# Redesigning a minibinder against a head-to-tail stopper

The target was the head-to-tail stopper from an unclassified Fromanvirus.

Target sequence: MEYTPPPLLAVSRLVMITGPRESRDLDSYHTSIEDAREAAITLVAGKGWHFTTDDRRTRFAAGLETGEILWDEEINHVGAVYAYELAEPIIQPTVKF

Starting minibinder: HHLSRRGLRRELLLELKEVKRDFRSFKRLVKNAMKLIKKKLAKARAEADPAKKKAAIEKYEQLAKILRGIFKKGKQETKDLIAELKRLIRRA

Folding the sequences together gives this model.
Amino acid sequence: MEYTPPPLLAVSRLVMITGPRESRDLDSYHTSIEDAREAAITLVAGKGWHFTTDDRRTRFAAGLETGEILWDEEINHVGAVYAYELAEPIIQPTVKF
Amino acid sequence: HHLSRRGLRRELLLELKEVKRDFRSFKRLVKNAMKLIKKKLAKARAEADPAKKKAAIEKYEQLAKILRGIFKKGKQETKDLIAELKRLIRRA
Repeated sequence: MEYTPPPLLAVSRLVMITGPRESRDLDSYHTSIEDAREAAITLVAGKGWHFTTDDRRTRFAAGLETGEILWDEEINHVGAVYAYELAEPIIQPTVKF
Repeated sequence: HHLSRRGLRRELLLELKEVKRDFRSFKRLVKNAMKLIKKKLAKARAEADPAKKKAAIEKYEQLAKILRGIFKKGKQETKDLIAELKRLIRRA
């Protein structure tokens, strides 16, 4: 039996800016921009940044294409968060099972 | 496992190269984040509502200050590590 996954059309990216040897990018790829935005929101919620209203959530999501920046006072970490469409889709290989 | 004197010097030189590479990458990440903060500040300064304008400006000015602090600390730590690695290389 064969299955060809849909192309990956969007990326969710978190850039953690802590220090020279501790900073890193965390990327995930998605079949839609909506999924990438949700992944970005879920990721920042896992870091403690929650949105208490749908309006704040929607405004944050709308800003992800160009980037949103967040800071955690307790751990003094800066994160830059993005979600945007890929210029070219990533074609996924066919899976056999 | 014990390294020879030549092997130790080579490992220290490789670590020195890695430390410099990591700092260049860190500097690039800081530069990009500061550019984003500056864009957010420009938008905040164009805000018509005085209360929203003040809150946004204060937020992003604080974020810029914090990011500059992170960079200053990281720069100093890198300088100290490079100096220590150079000292060890001279001794090896």

Every structure and outcome here came from computational prediction, not from measurement in the laboratory.

## 1. F26I + I37W

F26I + I37W was predicted to weaken binding greatly relative to the starting design. In the binder's first helix, Phe26 had rested against target Gly19 and Pro20, and Ile37 against target Ile69. The variant could not be placed reliably on the target. Either the lost phenyl ring or the bulky tryptophan could have been responsible, and the starting sequence remained the working design.

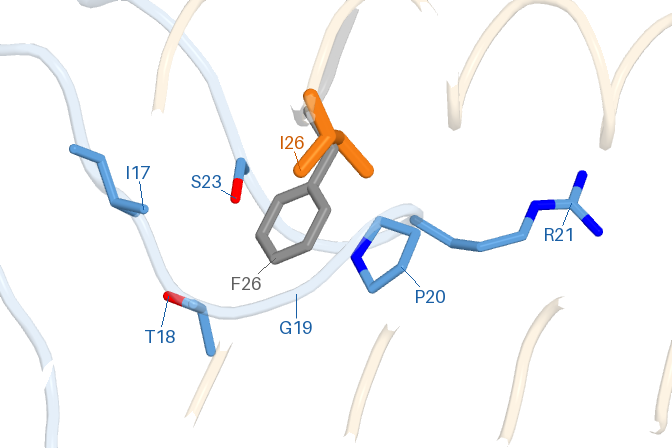
F26I laid onto the earlier pose near target Gly19 and Pro20, with the old side chain gray, the new one orange and target residues blue. Only one of the repeated predictions is pictured each time, with dashes for its possible hydrogen bonds; the description keeps to bonds found in a majority of the models.

## 2. F26M

On its own, F26M was predicted to weaken binding sharply and was dropped. No dependable pose emerged. Methionine is hydrophobic but flexible, so the result suggested that the target's Gly19–Pro20 loop favored a flat ring, which can lie against exposed glycine backbone and proline.

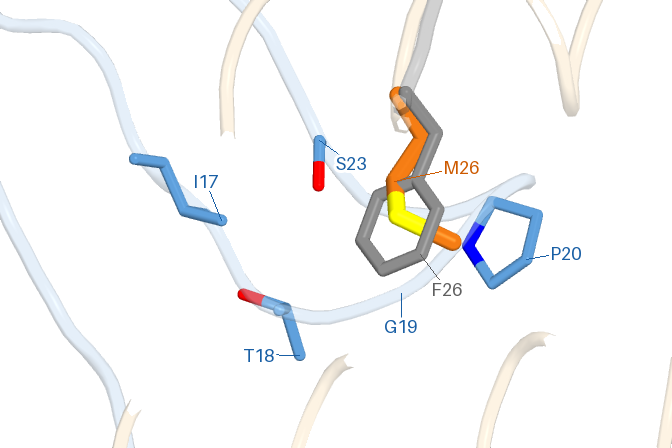
F26M laid onto the earlier pose beside target Ile17, Gly19 and Pro20.

## 3. F26L + K40R

The pair F26L + K40R was predicted to weaken binding severely. Binder Lys40 had formed a salt bridge with target Glu68 and a hydrogen bond to the backbone of target Gly67. Arginine kept the charge, while leucine removed the ring at position 26. Ring loss was a plausible cause given design 2, but the pose was uncertain and the changes were not separated. Neither was kept.

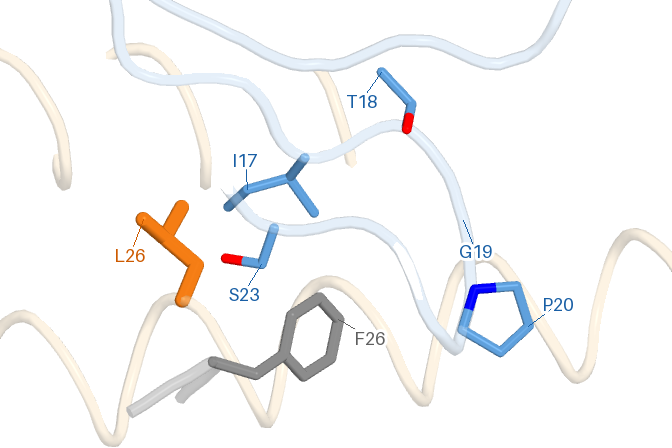
F26L beside target Ile17, Gly19 and Pro20.

## 4. K59Y + I66K

Together, K59Y + I66K were predicted to strengthen binding. Both lay in the binder's second helix. Lys59 had lacked a steady partner, whereas Tyr59 packed against target Trp49. Binder Lys66 leaned on target Trp71 as isoleucine had, presumably through its hydrocarbon stem. The new aromatic contact may have helped, although neither change was tested alone. This became the working design.

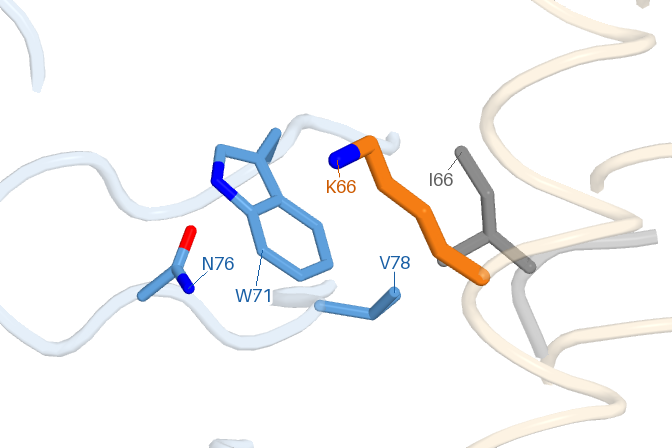
I66K near target Trp71, Asn76 and Val78.

## 5. A33L + K40A

With A33L + K40A, binding was predicted to weaken greatly, and both changes were discarded. Binder Ala33 had only grazed target Ile17 and Ile69; leucine packed against target Ile17, Val78 and Gly79, and neighboring binder residues also reached Ile17. However, Ala40 gave up lysine's salt bridge and hydrogen bond, while binder Ile37 and Lys66 lost target Ile69 and Trp71, respectively. The extra packing apparently either failed to cover those losses or itself disturbed the fit.

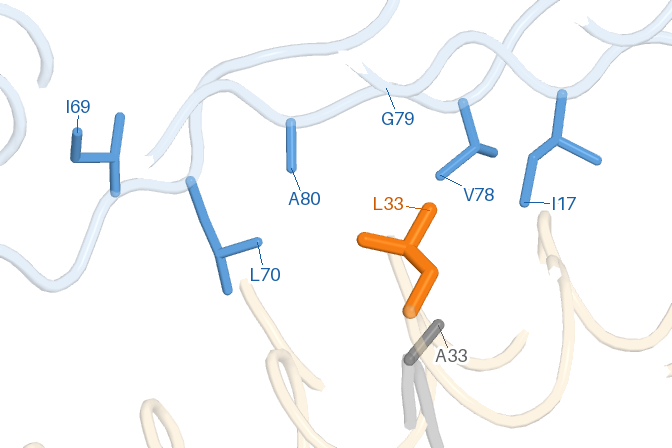
A33L among target Ile17, Ile69, Val78 and Gly79.

## 6. K66Q

The single change K66Q was predicted to strengthen binding and entered the working design. Local contacts did not explain why: lysine had packed against target Trp71, while glutamine had no consistent partner. Elsewhere, binder Leu29 gained target Ser23, Arg24 and Asp25, and binder Tyr60 lost target Ile69, suggesting that the binder had settled differently.

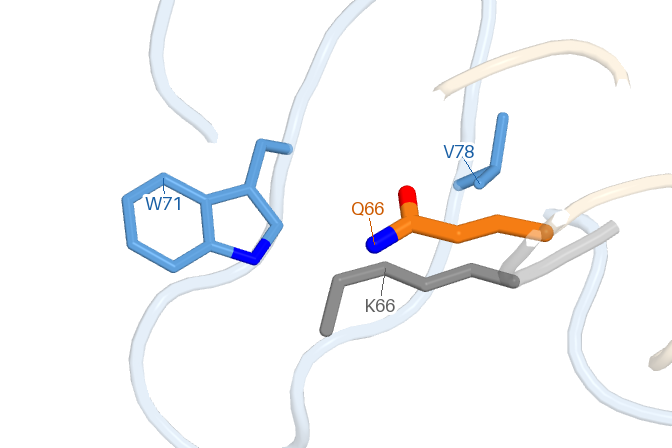
K66Q beside target Trp71 and Val78.

## 7. L63G

L63G was predicted to weaken binding drastically, so the working design kept leucine. Binder Leu63 had packed against target Ile69, and the glycine variant yielded no trustworthy pose. Glycine removes the side chain and tends to loosen a helix; either effect might have mattered in this sequence.

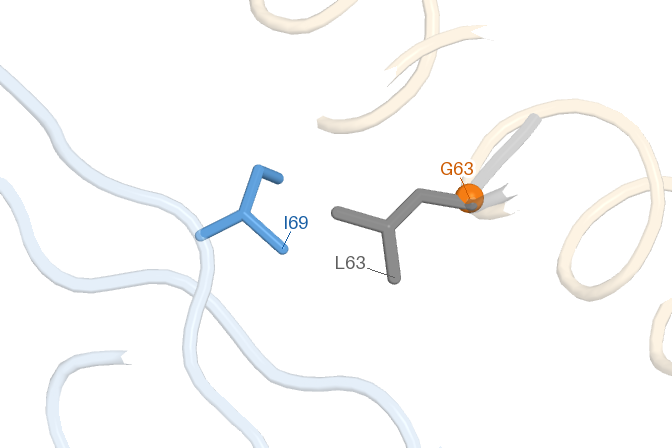
L63G laid onto the earlier pose next to target Ile69.

## 8. K40V + L63M

Combining K40V + L63M was predicted to weaken binding. Binder Met63 retained target Ile69 and added Trp71. Binder Val40, though, merely brushed target Arg56, whereas lysine had bridged to target Glu65 and Glu68 and bonded to the Gly67 backbone. Binder Leu29 also lost target Ser23, Arg24 and Asp25. These losses may have outweighed the added packing, and the pair was set aside.

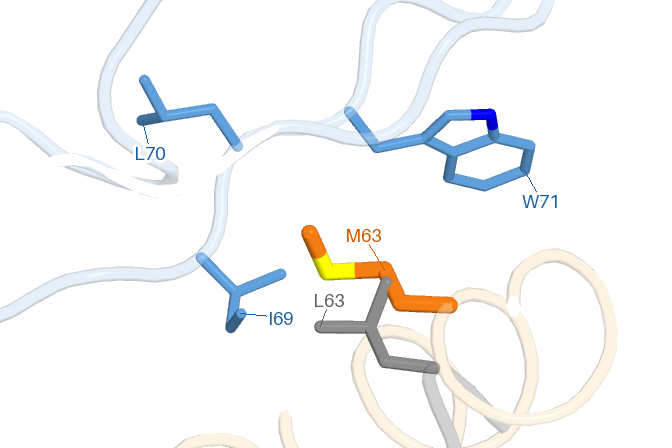
L63M near target Ile69, Leu70 and Trp71.

## 9. V19Q

Binding was predicted to weaken with V19Q, which was not retained. Binder Val19 had scarcely reached target Arg21, and glutamine formed a hydrogen bond to it, but binder Asp22 stopped packing against that arginine. The new bond may have come at the expense of a better existing arrangement.

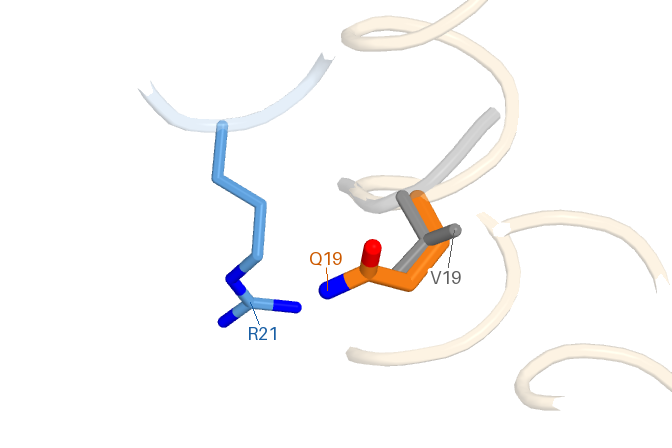
V19Q beside target Arg21.

## 10. E18Y + V19Q

E18Y + V19Q was predicted to weaken binding by a wide margin and was rejected. Binder Gln19 again bonded to target Arg21 while binder Asp22 lost its packing there. Binder Glu18 had lightly touched Arg21, and tyrosine found no stable contact. The larger setback than with V19Q alone pointed to an added cost from E18Y, perhaps from removing negative charge near the arginine.

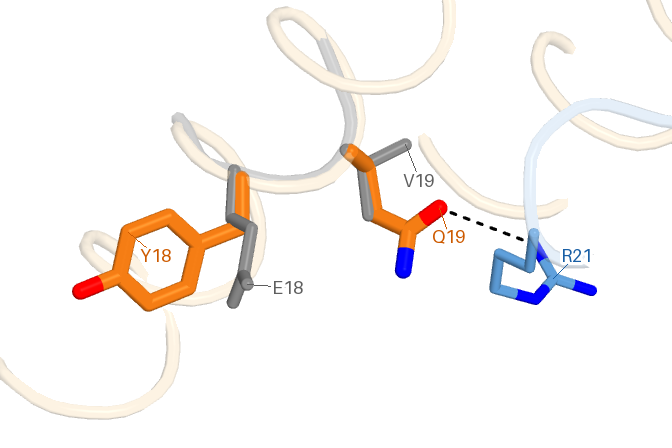
E18Y + V19Q near target Arg21, with the old binder laid onto the new pose.

## 11. V19M + L29I

The changes V19M + L29I were predicted to weaken binding greatly. Binder Met19, like valine, only skimmed target Arg21. Binder Leu29 had covered target Val15, Ser23, Arg24 and Asp25, whereas isoleucine met Ile17 instead. Binder Leu36 also lost target Tyr82, and binder Tyr59 its hydrogen bond to target Thr52. Isoleucine branches nearer the backbone and may have shifted the fit, but its effect was not isolated. The working design stood.

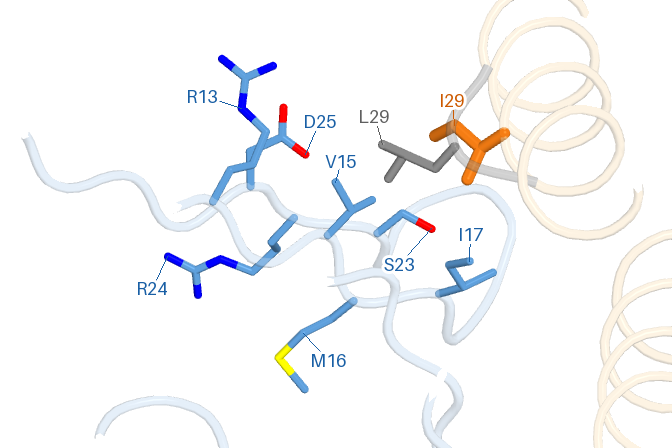
L29I among target Val15, Ile17, Ser23, Arg24 and Asp25.

## 12. L36V + I70V

For L36V + I70V, binding was predicted to weaken severely, and neither change survived. Binder Leu36 had nestled against target Gly67, Glu68, Ile69 and Tyr82, and binder Ile70 against target Val78. Each valine was one carbon smaller and may have fallen short of its partners, though no reliable pose was available to check this.

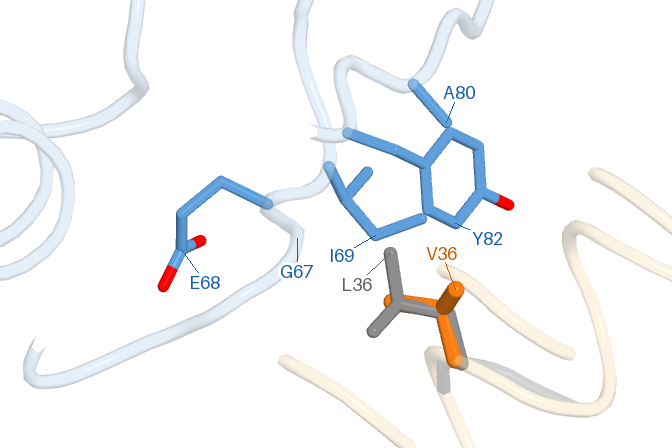
L36V laid onto the earlier pose near target Gly67, Glu68, Ile69 and Tyr82.

## 13. F23Y + Y59K

F23Y + Y59K was predicted to weaken binding. Binder Phe23 had packed against target Pro20, a contact tyrosine did not hold. Binder Lys59 still touched target Thr52 but lacked tyrosine's hydrogen bond to it and its packing against target Arg56. Either change could have outweighed a new hydrogen bond from binder Gln66 to target Asn76, and both were dropped.

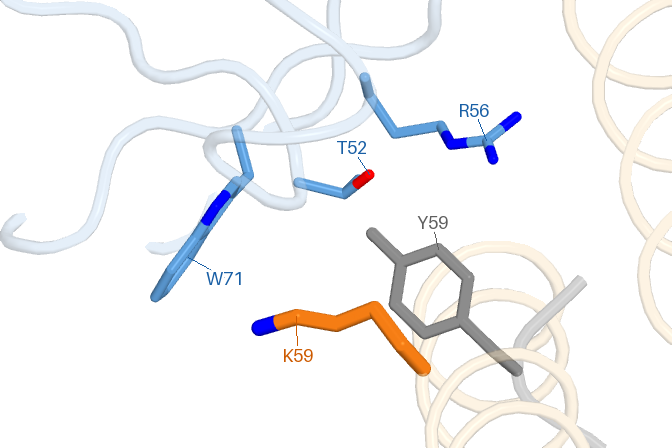
Y59K near target Thr52, Arg56 and Trp71.

## 14. K40Y + L63F

Introducing K40Y + L63F was predicted to weaken binding sharply. Binder Tyr40 made only glancing contact with target Glu68, without lysine's salt bridges or backbone hydrogen bond. Binder Phe63 met target Trp71 instead of Ile69, which binder Ile37 also lost. The missing charge was a plausible contributor, though the larger ring at 63 could have mattered too. Neither change was adopted.

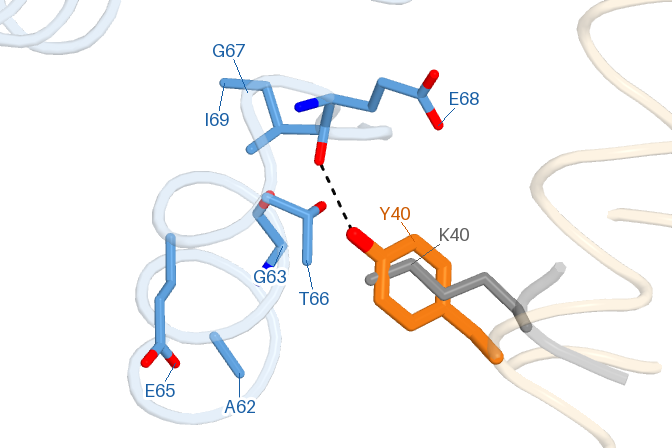
K40Y beside target Glu65, Gly67 and Glu68.

## 15. L29R + L63G

L29R + L63G was predicted to strengthen binding and became the working design. Where binder Leu29 had only packed against target Asp25, arginine formed a salt bridge, while also lying against target Val15, Ile17 and Ser23. A long stem with a charged tip appeared to suit this mixed hydrophobic and acidic patch.

Binder Gly63 gave up target Ile69 and made only faint contact with Trp71 and Val78. Nearby, binder Tyr59 gained hydrogen bonds to the target Ile69 backbone and, through its own backbone, to target Trp71; binder Tyr60 bonded to target Glu68. Salt bridges from binder Lys40 and Lys43 to target Glu65 disappeared.

Design 7 differed only in lacking L29R, so arginine accounted for the reversal. Glycine may have allowed the second helix closer, but without a test of L29R alone, its benefit remained unknown.

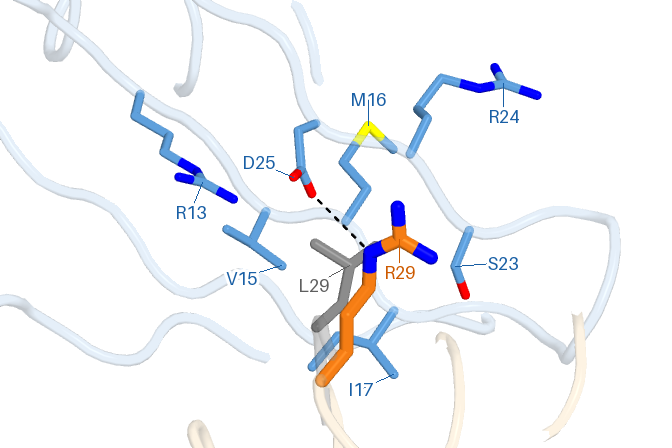
L29R among target Val15, Ile17, Ser23 and Asp25.

## 16. E18D

E18D was predicted to leave binding about the same, and the working design kept glutamate. Binder Glu18 had by now formed a salt bridge with target Arg21, which the shorter aspartate hardly reached. Retaining the negative charge, alongside binder Glu15 and Asp22, may have been enough.

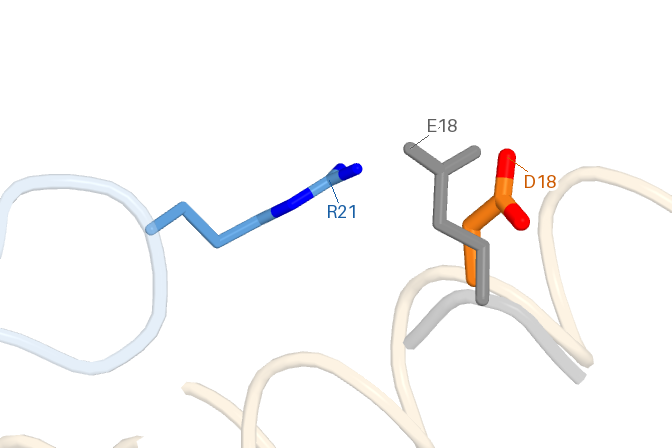
E18D beside target Arg21.

## 17. I70L

Predicted binding was essentially unchanged by I70L, which was not carried forward. Binder Ile70 had contacted target Ile17, Thr18, His77 and Val78, while leucine held only His77 and Val78. The position seemed to tolerate a different hydrophobic shape of the same size.

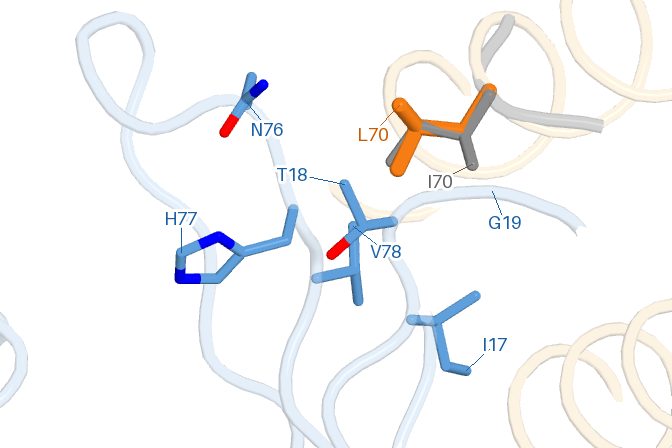
I70L near target Ile17, Thr18, His77 and Val78.

## The final design

Design 15 was the best overall and was predicted to bind far more strongly than the start. It carried L29R + K59Y + L63G + I66Q, with position 66 having passed through lysine.

Final sequence: HHLSRRGLRRELLLELKEVKRDFRSFKRRVKNAMKLIKKKLAKARAEADPAKKKAAIEYYEQGAKQLRGIFKKGKQETKDLIAELKRLIRRA

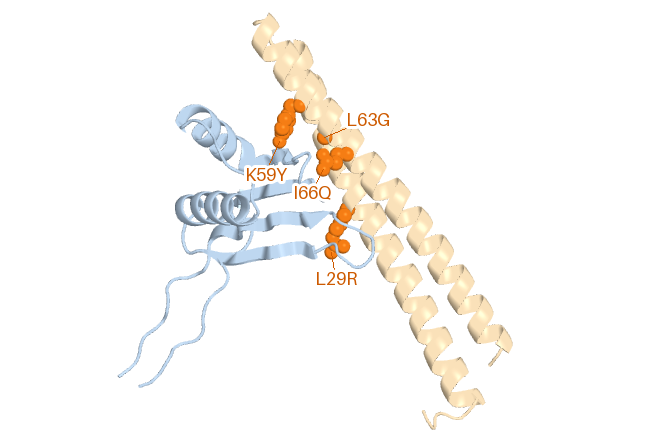
The final complex, with the target pale blue, the binder pale orange and side chains that differ from the start as orange spheres.

## What this target wants from a binder

On the binder's first helix, the predictions favored phenylalanine at 26 against target Gly19 and Pro20, with binder Phe23 alongside, and arginine at 29 reaching from target Val15 and Ile17 to Asp25. Acidic binder residues at 15, 18 and 22 surrounded target Arg21. Hydrophobic binder Leu36 and Ile37 covered target Ile69, while binder Lys40 engaged target Glu68 and the Gly67 backbone.

On the second helix, the favored design used Tyr59 and Tyr60 for packing and hydrogen bonds around target Glu68, Ile69 and Trp71. Binder Gln66 ultimately packed against target Trp71 and Val78 and bonded to the backbone of target Asp72 and Ile75. Binder Leu67 and Ile70 supplied hydrophobic cover for target Ile17 and Val78, and leucine served about equally well at 70.

The predictions argued against removing the binder's ring at 26, placing glutamine at 19 (especially with tyrosine at 18), or using Gly63 without Arg29. Replacing Lys40 and shrinking positions 36 and 70 also fared poorly, although those changes were tested only in pairs. An added contact was no guarantee of stronger predicted binding when established contacts were lost with it.